The problem at this site is how to cover an exposed helix that mixes greasy and charged side chains. On the target, an ASC-1 homology (ASCH) domain-containing protein from Candidatus Kentron sp. TUN, that helix presents tryptophans, a phenylalanine and a leucine among lysines and a glutamate. A 66-residue minibinder meets it with two helices. All structures and binding outcomes here are computed, with no affinity measurements behind them.

Target sequence: MRSTRIKDQFLKKIESGRKDLEIRVAYPSMRNIRVGELIEFHSRARSTVVKIADIRRYSTFEAMLKKEDACRIVPEYSDDTLLGLLRNIYPKDKEKLGVIALQINIKNLWFIRLKRTWSDEEP

Starting binder: DSAALIDRIFRLMEIFQRKLRRYRRLKRRRARAGGSASPALDARIARLRKILDREMKYLSRLMDQQ

Backbone model:
């Protein structure tokens, strides 16, 4: 199972369901991600396993933001603020590798755990 | 839309977890009471179990829709 780092503030939003799109540059380690794959996201404080529900590819962050809803990526940010954040995280020469939008489904794993917990509960 | 359904599912899972914690508190109280447990406590535990069963079935249907 592949594991990748994410800032804790964004991992919290994934866990709460407020963020279900993660944006990455297409480094070699990210190119062969598949729909249905389980990926661990980790920060200093926590880790969570998610299922990849969909993968969309774009040539640039700008092209991605024309098609994707920025609120699903960082709920409090406008398109311009998010573009600035992404270009601060990734150098422009790395953007040329391509942009990957990972649609995340944490609900399945949290739900499966919750259903199992209830099923195991003594009457 | 899809984002609204996602938010609803997570809210319902959080509500379920709060009710599950309450159910477990009542079960611990029942266990401590032993033979002295009141019928009112037993009725409350049974009602909450039925509610949790219904909510799990509803959550399962919502998960199938996405």
């Amino acid at each position: 199972m592949r594991s990748t780092r994410i800032k804790d503030q964004f991992l919290k939003k994934i866990e709460s369901g407020r963020k279900d799109l993660e944006i990455r540059v297409a480094y070699p380690s990210m190119r062969n991600i598949r729909v249905g794959e389980l990926i661990e996201f980790h920060s200093r404080a926590r880790s969570t396993v998610v299922k990849i529900a969909d993968i969309r590819r774009y040539s640039t962050f700008e092209a991605m933001l024309k098609k994707e809803d920025a609120c699903r990526i960082v709920p409090e940010y406008s398109d311009d603020t998010l573009l600035g954040l992404l270009r601060n995280i990734y150098p422009k020469d790395k953007e040329k590798l391509g942009v990957i939008a990972l649609q995340i489904n944490i609900k399945n794993l949290w739900f499966i755990r919750l259903k199992r917990t209830w099923s195991d509960e003594e009457p | 839309d899809s984002a609204a359904l996602i938010d609803r599912i997570f809210r319902l899972m959080e509500i379920f977890q709060r009710k599950l914690r309450r159910y477990r508190r009542l079960k611990r109280r029942r266990a401590r009471a032993g033979g002295s447990a009141s019928p009112a406590l037993d009725a409350r535990i049974a009602r909450l179990r039925k509610i949790l069963d219904r909510e799990m079935k509803y959550l399962s249907r919502l998960m199938d829709q996405q």

Each mutant is built on and compared with the template, the best design so far. Mutated residues always belong to the binder.

## Met56 to Gln

The Met56 to Gln mutant should bind less tightly than the template. Met56, on the second helix, lies against target Phe111, Leu114, Lys115 and Trp118, and the mutant has no reliable pose. Glutamine has a similar reach, but its amide is probably costly to bury in this largely nonpolar patch. Met56 stays.

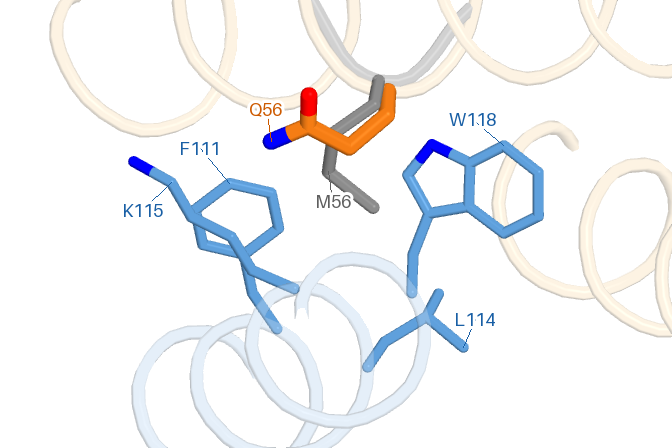
Met56 to Gln, overlaid on the template's pose beside target Phe111, Leu114, Lys115 and Trp118, with the old side chain gray, the new one orange and target residues blue. Only one of the repeated predictions is pictured each time, with dashes for its possible hydrogen bonds; only those that persist from model to model count as bonds in the text.

## Phe10 to His

After Phe10 is changed to His, predicted affinity holds. On the first helix, Phe10 touches target Ser16, Gly17, Ile106, Lys107 and Trp110. Histidine keeps only Lys107 and Trp110, which suggests that a ring against these residues supplies most of what matters here. With no gain, the template is unchanged.

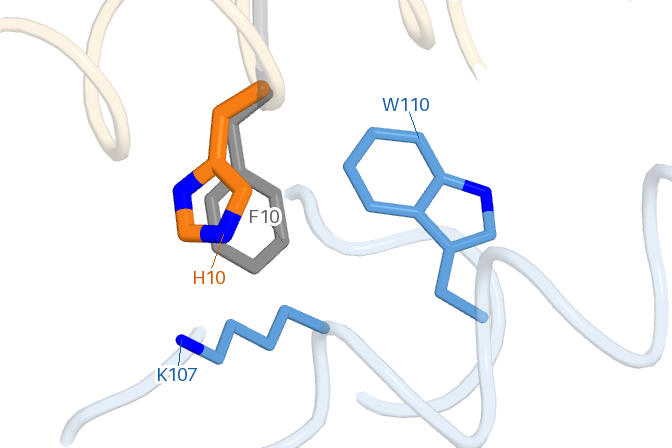
Phe10 to His beside target Lys107 and Trp110, with the old binder overlaid on the new pose.

## Gln17 to Arg

With Gln17 changed to Arg, the modelled complex seems just as tightly bound. Gln17, on the first helix, rests on target Leu114, which arginine only grazes. That contact apparently contributes little, and Gln17 is retained.

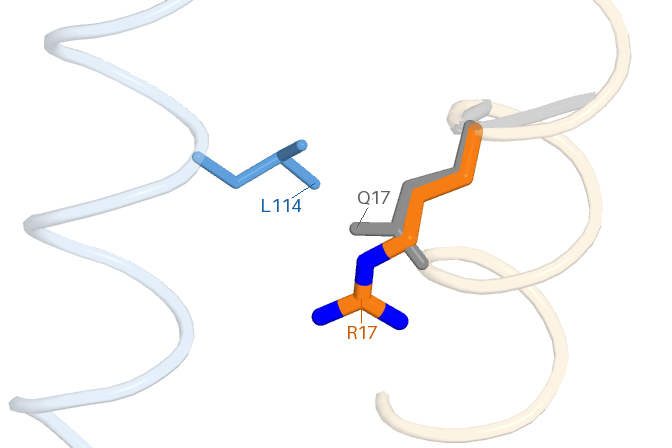
Gln17 to Arg near target Leu114, with the old binder overlaid on the new pose.

## Ile9 to Gln

Upon mutation of Ile9 to Gln, the complex is predicted to form less readily. Ile9, on the first helix, leans on target Lys107, while the mutant cannot be placed with confidence. Lysine has a hydrocarbon stem beneath its charge, and a nonpolar neighbor may cover it better than an amide does. Ile9 stays.

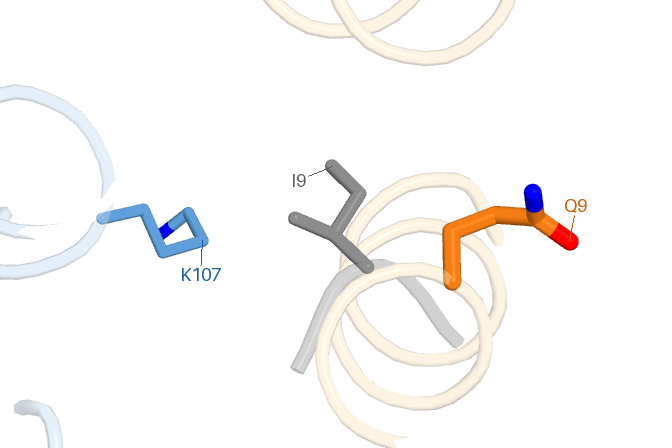
Ile9 to Gln beside target Lys107, with the mutant overlaid on the template's pose.

## Leu59 to Tyr

The Leu59 to Tyr mutant is expected to bind more weakly than the template. Leu59, on the second helix, meets target Phe111, and tyrosine leaves the binding mode uncertain. Although aromatic rings can pair well, this space may be too small for a rigid ring with a hydroxyl. Leu59 is kept.

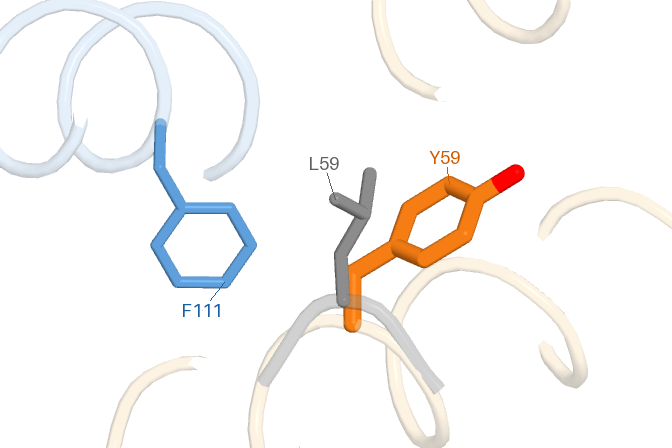
Leu59 to Tyr beside target Phe111.

## Leu52 to Arg

Changing Leu52 to Arg decreases predicted affinity. Leu52, on the second helix, sits against target Trp118, and no dependable pose emerges with arginine. Arginine can stack on tryptophan, but here a compact nonpolar side chain probably fits better than a long, charged one. The mutation is dropped.

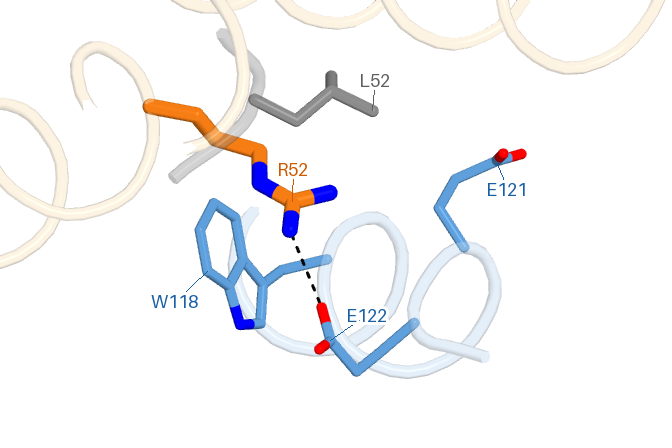
Leu52 to Arg near target Trp118, Glu121 and Glu122.

## Ile6 to Leu

With Ile6 changed to Leu, the complex looks about as tightly bound in the model. Either isomer reaches target Lys107 from the first helix. Binder Phe10 loses touch with target Ile106, and binder Gln66 stops resting against Lys107, at no evident cost. Branching seems unimportant here, and Ile6 remains.

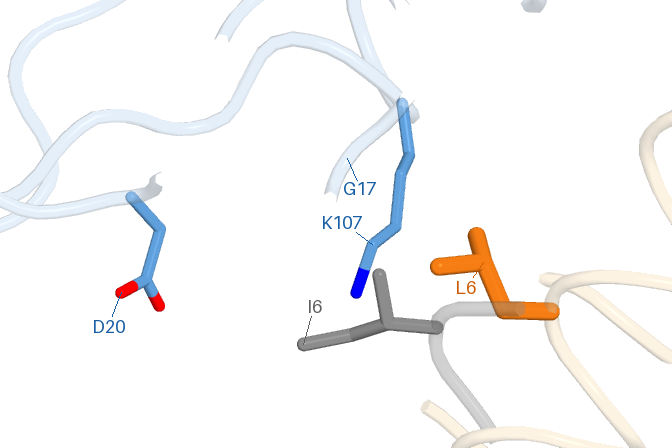
Ile6 to Leu near target Gly17, Asp20 and Lys107.

## Tyr23 to Leu

After Tyr23 becomes Leu, the complex is predicted to form as readily as before. Tyr23, on the first helix, contacts target Trp118 and Glu121 and hydrogen-bonds to the backbone of Glu122. Leucine retains only Trp118. Meanwhile, binder Lys27 gains a salt bridge to target Glu121, and binder Arg30 a hydrogen bond to the backbone of target Pro123, perhaps offsetting the loss. The template keeps Tyr23.

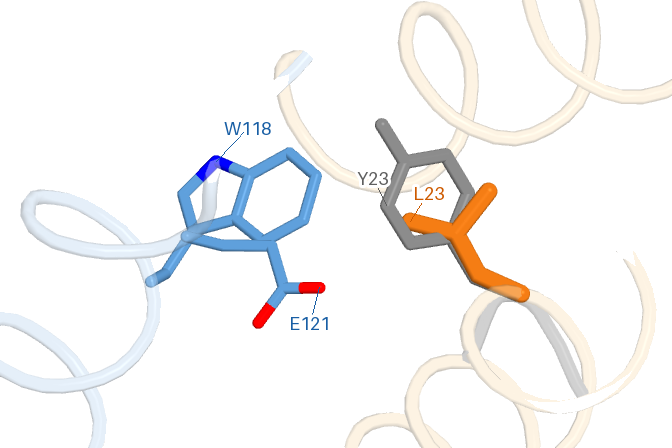
Tyr23 to Leu beside target Trp118 and Glu121, with the old binder overlaid on the new pose.

## Asp53 to Asn

The Asp53 to Asn mutant should bind more tightly than the template. Both side chains lie against target Trp118 from the second helix and hydrogen-bond to it, so the local contacts do not explain the gain. A neutral amide may be cheaper to shield from water than a carboxylate.

Farther away, binder Ile6 picks up target Val49, and binder Phe10 trades target Gly17 for Leu38 and Lys51. Binder Tyr23 and Lys27 lose contacts with target Glu121 and the Glu122 backbone, respectively. This mutant becomes the template.

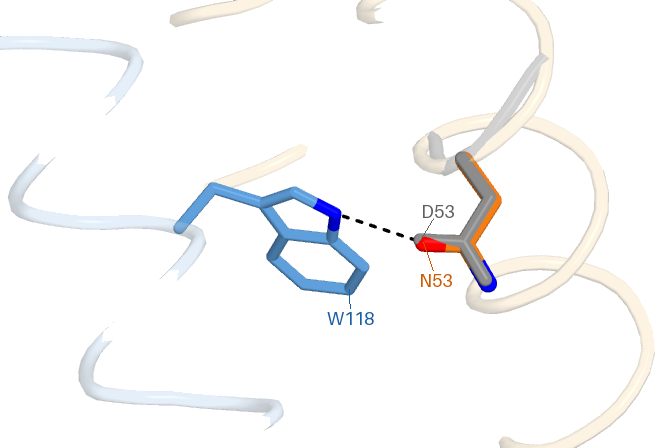
Asp53 to Asn beside target Trp118, with the old binder overlaid on the new pose.

## Arg61 to Glu

When Arg61 is replaced by Glu, computed affinity is about unchanged. Neither residue makes a lasting target contact from this position on the second helix, which may be why reversing the charge matters little. Elsewhere, binder Tyr23 regains target Glu121, while binder Arg49 loses a salt bridge to target Glu122 and binder Gln66 no longer rests against target Lys107. Arg61 stays.

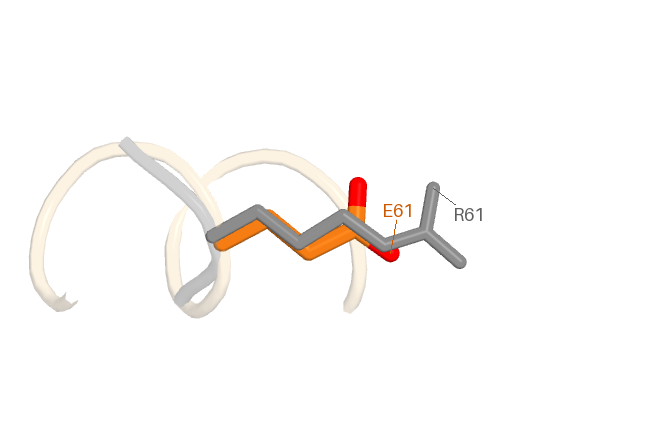
Arg61 to Glu, with no target residue close enough to be drawn.

## Ile9 to Leu

With Ile9 changed to Leu, the predicted complex seems equally tight. Leucine covers target Lys107 as isoleucine does. Taken with the glutamine mutant, this suggests that nonpolar character matters more than exact shape at this position. The template is unchanged.

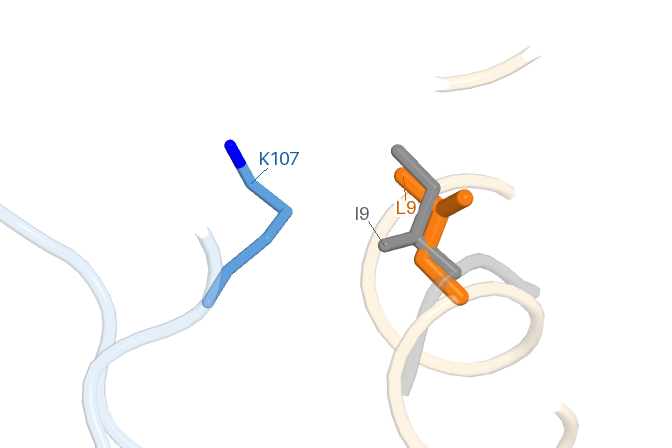
Ile9 to Leu beside target Lys107.

## Asp7 to Asn, Leu20 to Gly, Tyr23 to Phe

Upon mutation of Asp7 to Asn, Leu20 to Gly and Tyr23 to Phe, the complex is predicted to form far less readily. All sit on the first helix. In the template, Asp7 touches target Leu38, Leu20 covers Thr117 and Trp118, and Tyr23 meets Trp118 and hydrogen-bonds to Glu122. The mutant has no credible pose. Glycine removes packing surface and tends to destabilize helices, making it a plausible cause, but the effects cannot be separated. None is kept.

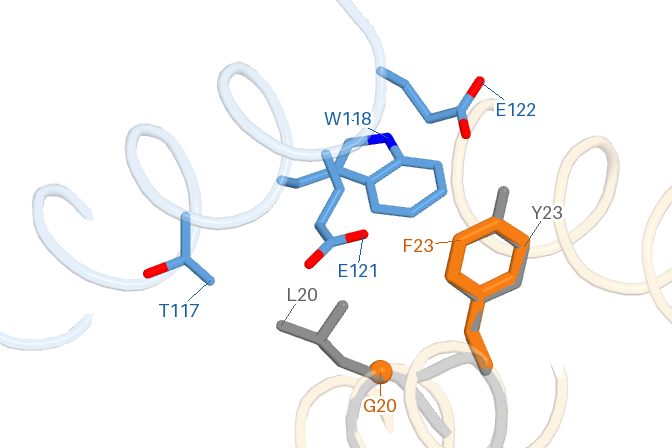
Tyr23 to Phe and Leu20 to Gly near target Thr117, Trp118, Glu121 and Glu122, with the mutant overlaid on the template's pose.

## Phe10 to Tyr, Leu20 to Asn, Leu59 to Trp

The mutant combining Phe10 to Tyr, Leu20 to Asn and Leu59 to Trp should bind much less tightly than the template. Its placement is uncertain. In the template, Phe10 nestles among target Leu38, Val50, Lys51, Ile106, Lys107 and Trp110, where an added hydroxyl might not fit. Asparagine puts a polar group where Leu20 covers target Thr117 and Trp118, and tryptophan could crowd target Phe111, as suspected for tyrosine at 59. Any of these could contribute, and all are discarded.

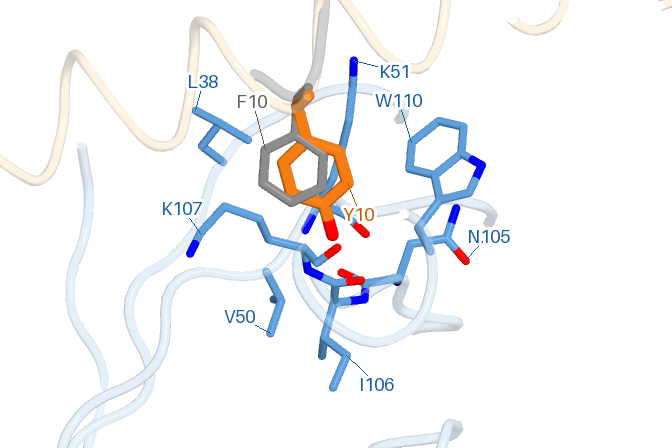
Phe10 to Tyr among target Leu38, Val50, Lys51, Asn105, Ile106, Lys107 and Trp110, with the mutant overlaid on the template's pose.

## Met13 to Leu

As a result of changing Met13 to Leu, predicted affinity increases. Both residues contact target Lys107, Trp110, Phe111 and Leu114 from the first helix. Leucine is less flexible and may fill this hydrophobic patch with less loss of freedom. Binder Gln17 also gains a hydrogen bond to target Trp110, and binder Gln66 one to target Asn108, while the salt bridge from binder Arg49 to target Glu122 disappears. Leu13 enters the template.

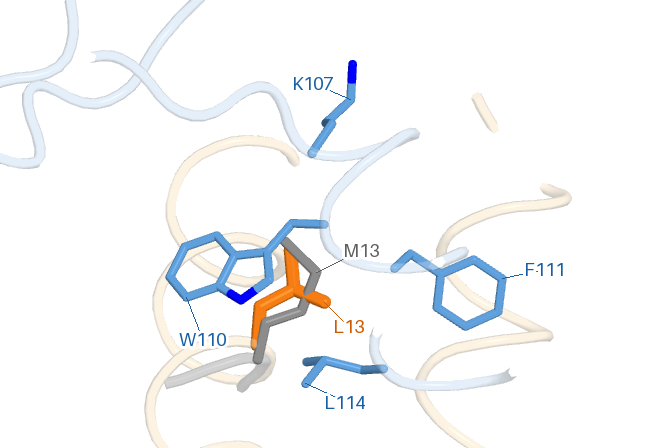
Met13 to Leu among target Lys107, Trp110, Phe111 and Leu114.

## Ser2 to Arg, Ala3 to Ile, Gln17 to Glu

With Ser2 changed to Arg, Ala3 to Ile and Gln17 to Glu, the modelled complex seems more tightly bound. All are on the first helix. Neither serine nor arginine at position 2 holds a steady target contact, whereas Ile3 reaches target Met1, which alanine does not. Glu17 preserves glutamine's hydrogen bond to target Trp110 and its packing against Trp110 and Leu114. Added nonpolar contact or a charged hydrogen-bond acceptor could help, but no mutation is isolated. All are carried forward.

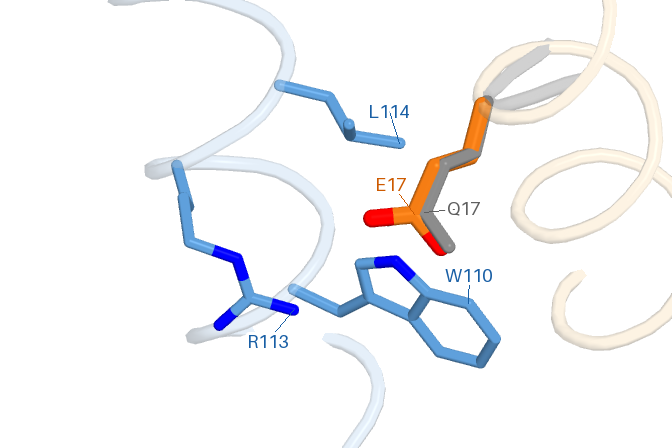
Gln17 to Glu near target Trp110, Arg113 and Leu114.

## Arg49 to Trp, Met56 to Gly, Gln66 to Met

Upon mutation of Arg49 to Trp, Met56 to Gly and Gln66 to Met, the complex is expected to form much less readily. In the template, Arg49 on the second helix lies against target Trp118 and Glu122, and the terminal Gln66 hydrogen-bonds to target Lys107 and Asn108. The mutant yields no trustworthy pose. Tryptophan adds rigid bulk, methionine lacks glutamine's amide, and glycine would strip away Met56's cover of target Phe111, Leu114, Lys115 and Trp118. The earlier sensitivity of Met56 makes that loss a suspect, though not an established cause. The template stands.

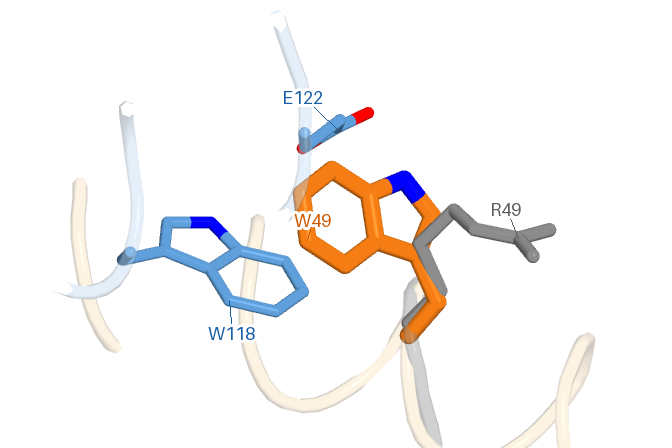
Arg49 to Trp near target Trp118 and Glu122, with the mutant overlaid on the template's pose.

## What the target wants

The best design carries Ser2 to Arg, Ala3 to Ile, Met13 to Leu, Gln17 to Glu and Asp53 to Asn. It is predicted to bind far better than the starting binder, with a confidently modelled interface.

Final binder: DRIALIDRIFRLLEIFERKLRRYRRLKRRRARAGGSASPALDARIARLRKILNREMKYLSRLMDQQ

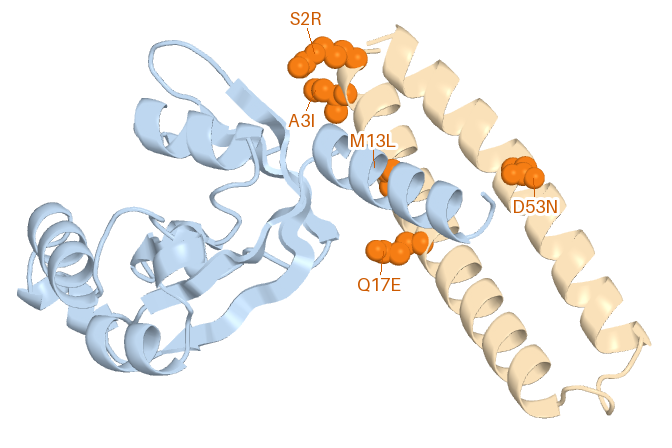
The whole final complex, with the target pale blue, the binder pale orange and side chains that differ from the start as orange spheres.

The predictions favor nonpolar cover along the target helix from Lys107 to Trp118. Binder Leu13 and Met56 occupy the middle, around target Phe111 and Leu114, with binder Leu59 and Met63 also meeting Phe111. Binder Phe16, Leu20 and Leu52 enclose target Trp118. Against target Lys107, isoleucine or leucine serves at binder positions 6 and 9, and phenylalanine or histidine at 10, though histidine is tested only in the starting design.

Polar groups are favored where they have partners. Binder Asn53 hydrogen-bonds to target Trp118 and is preferred to aspartate, while binder Glu17 bonds to target Trp110. Salt bridges from binder Glu14 to target Lys51 and binder Arg24 to target Glu121 are present but untested. Binder positions 17, 23 and 61 tolerate the single substitutions tried.

The predictions argue against glutamine at binder positions 9 and 56, arginine at 52 and tyrosine at 59. Glycine at 20 or 56 and asparagine at 20 also look risky, although that evidence comes only from combined mutations.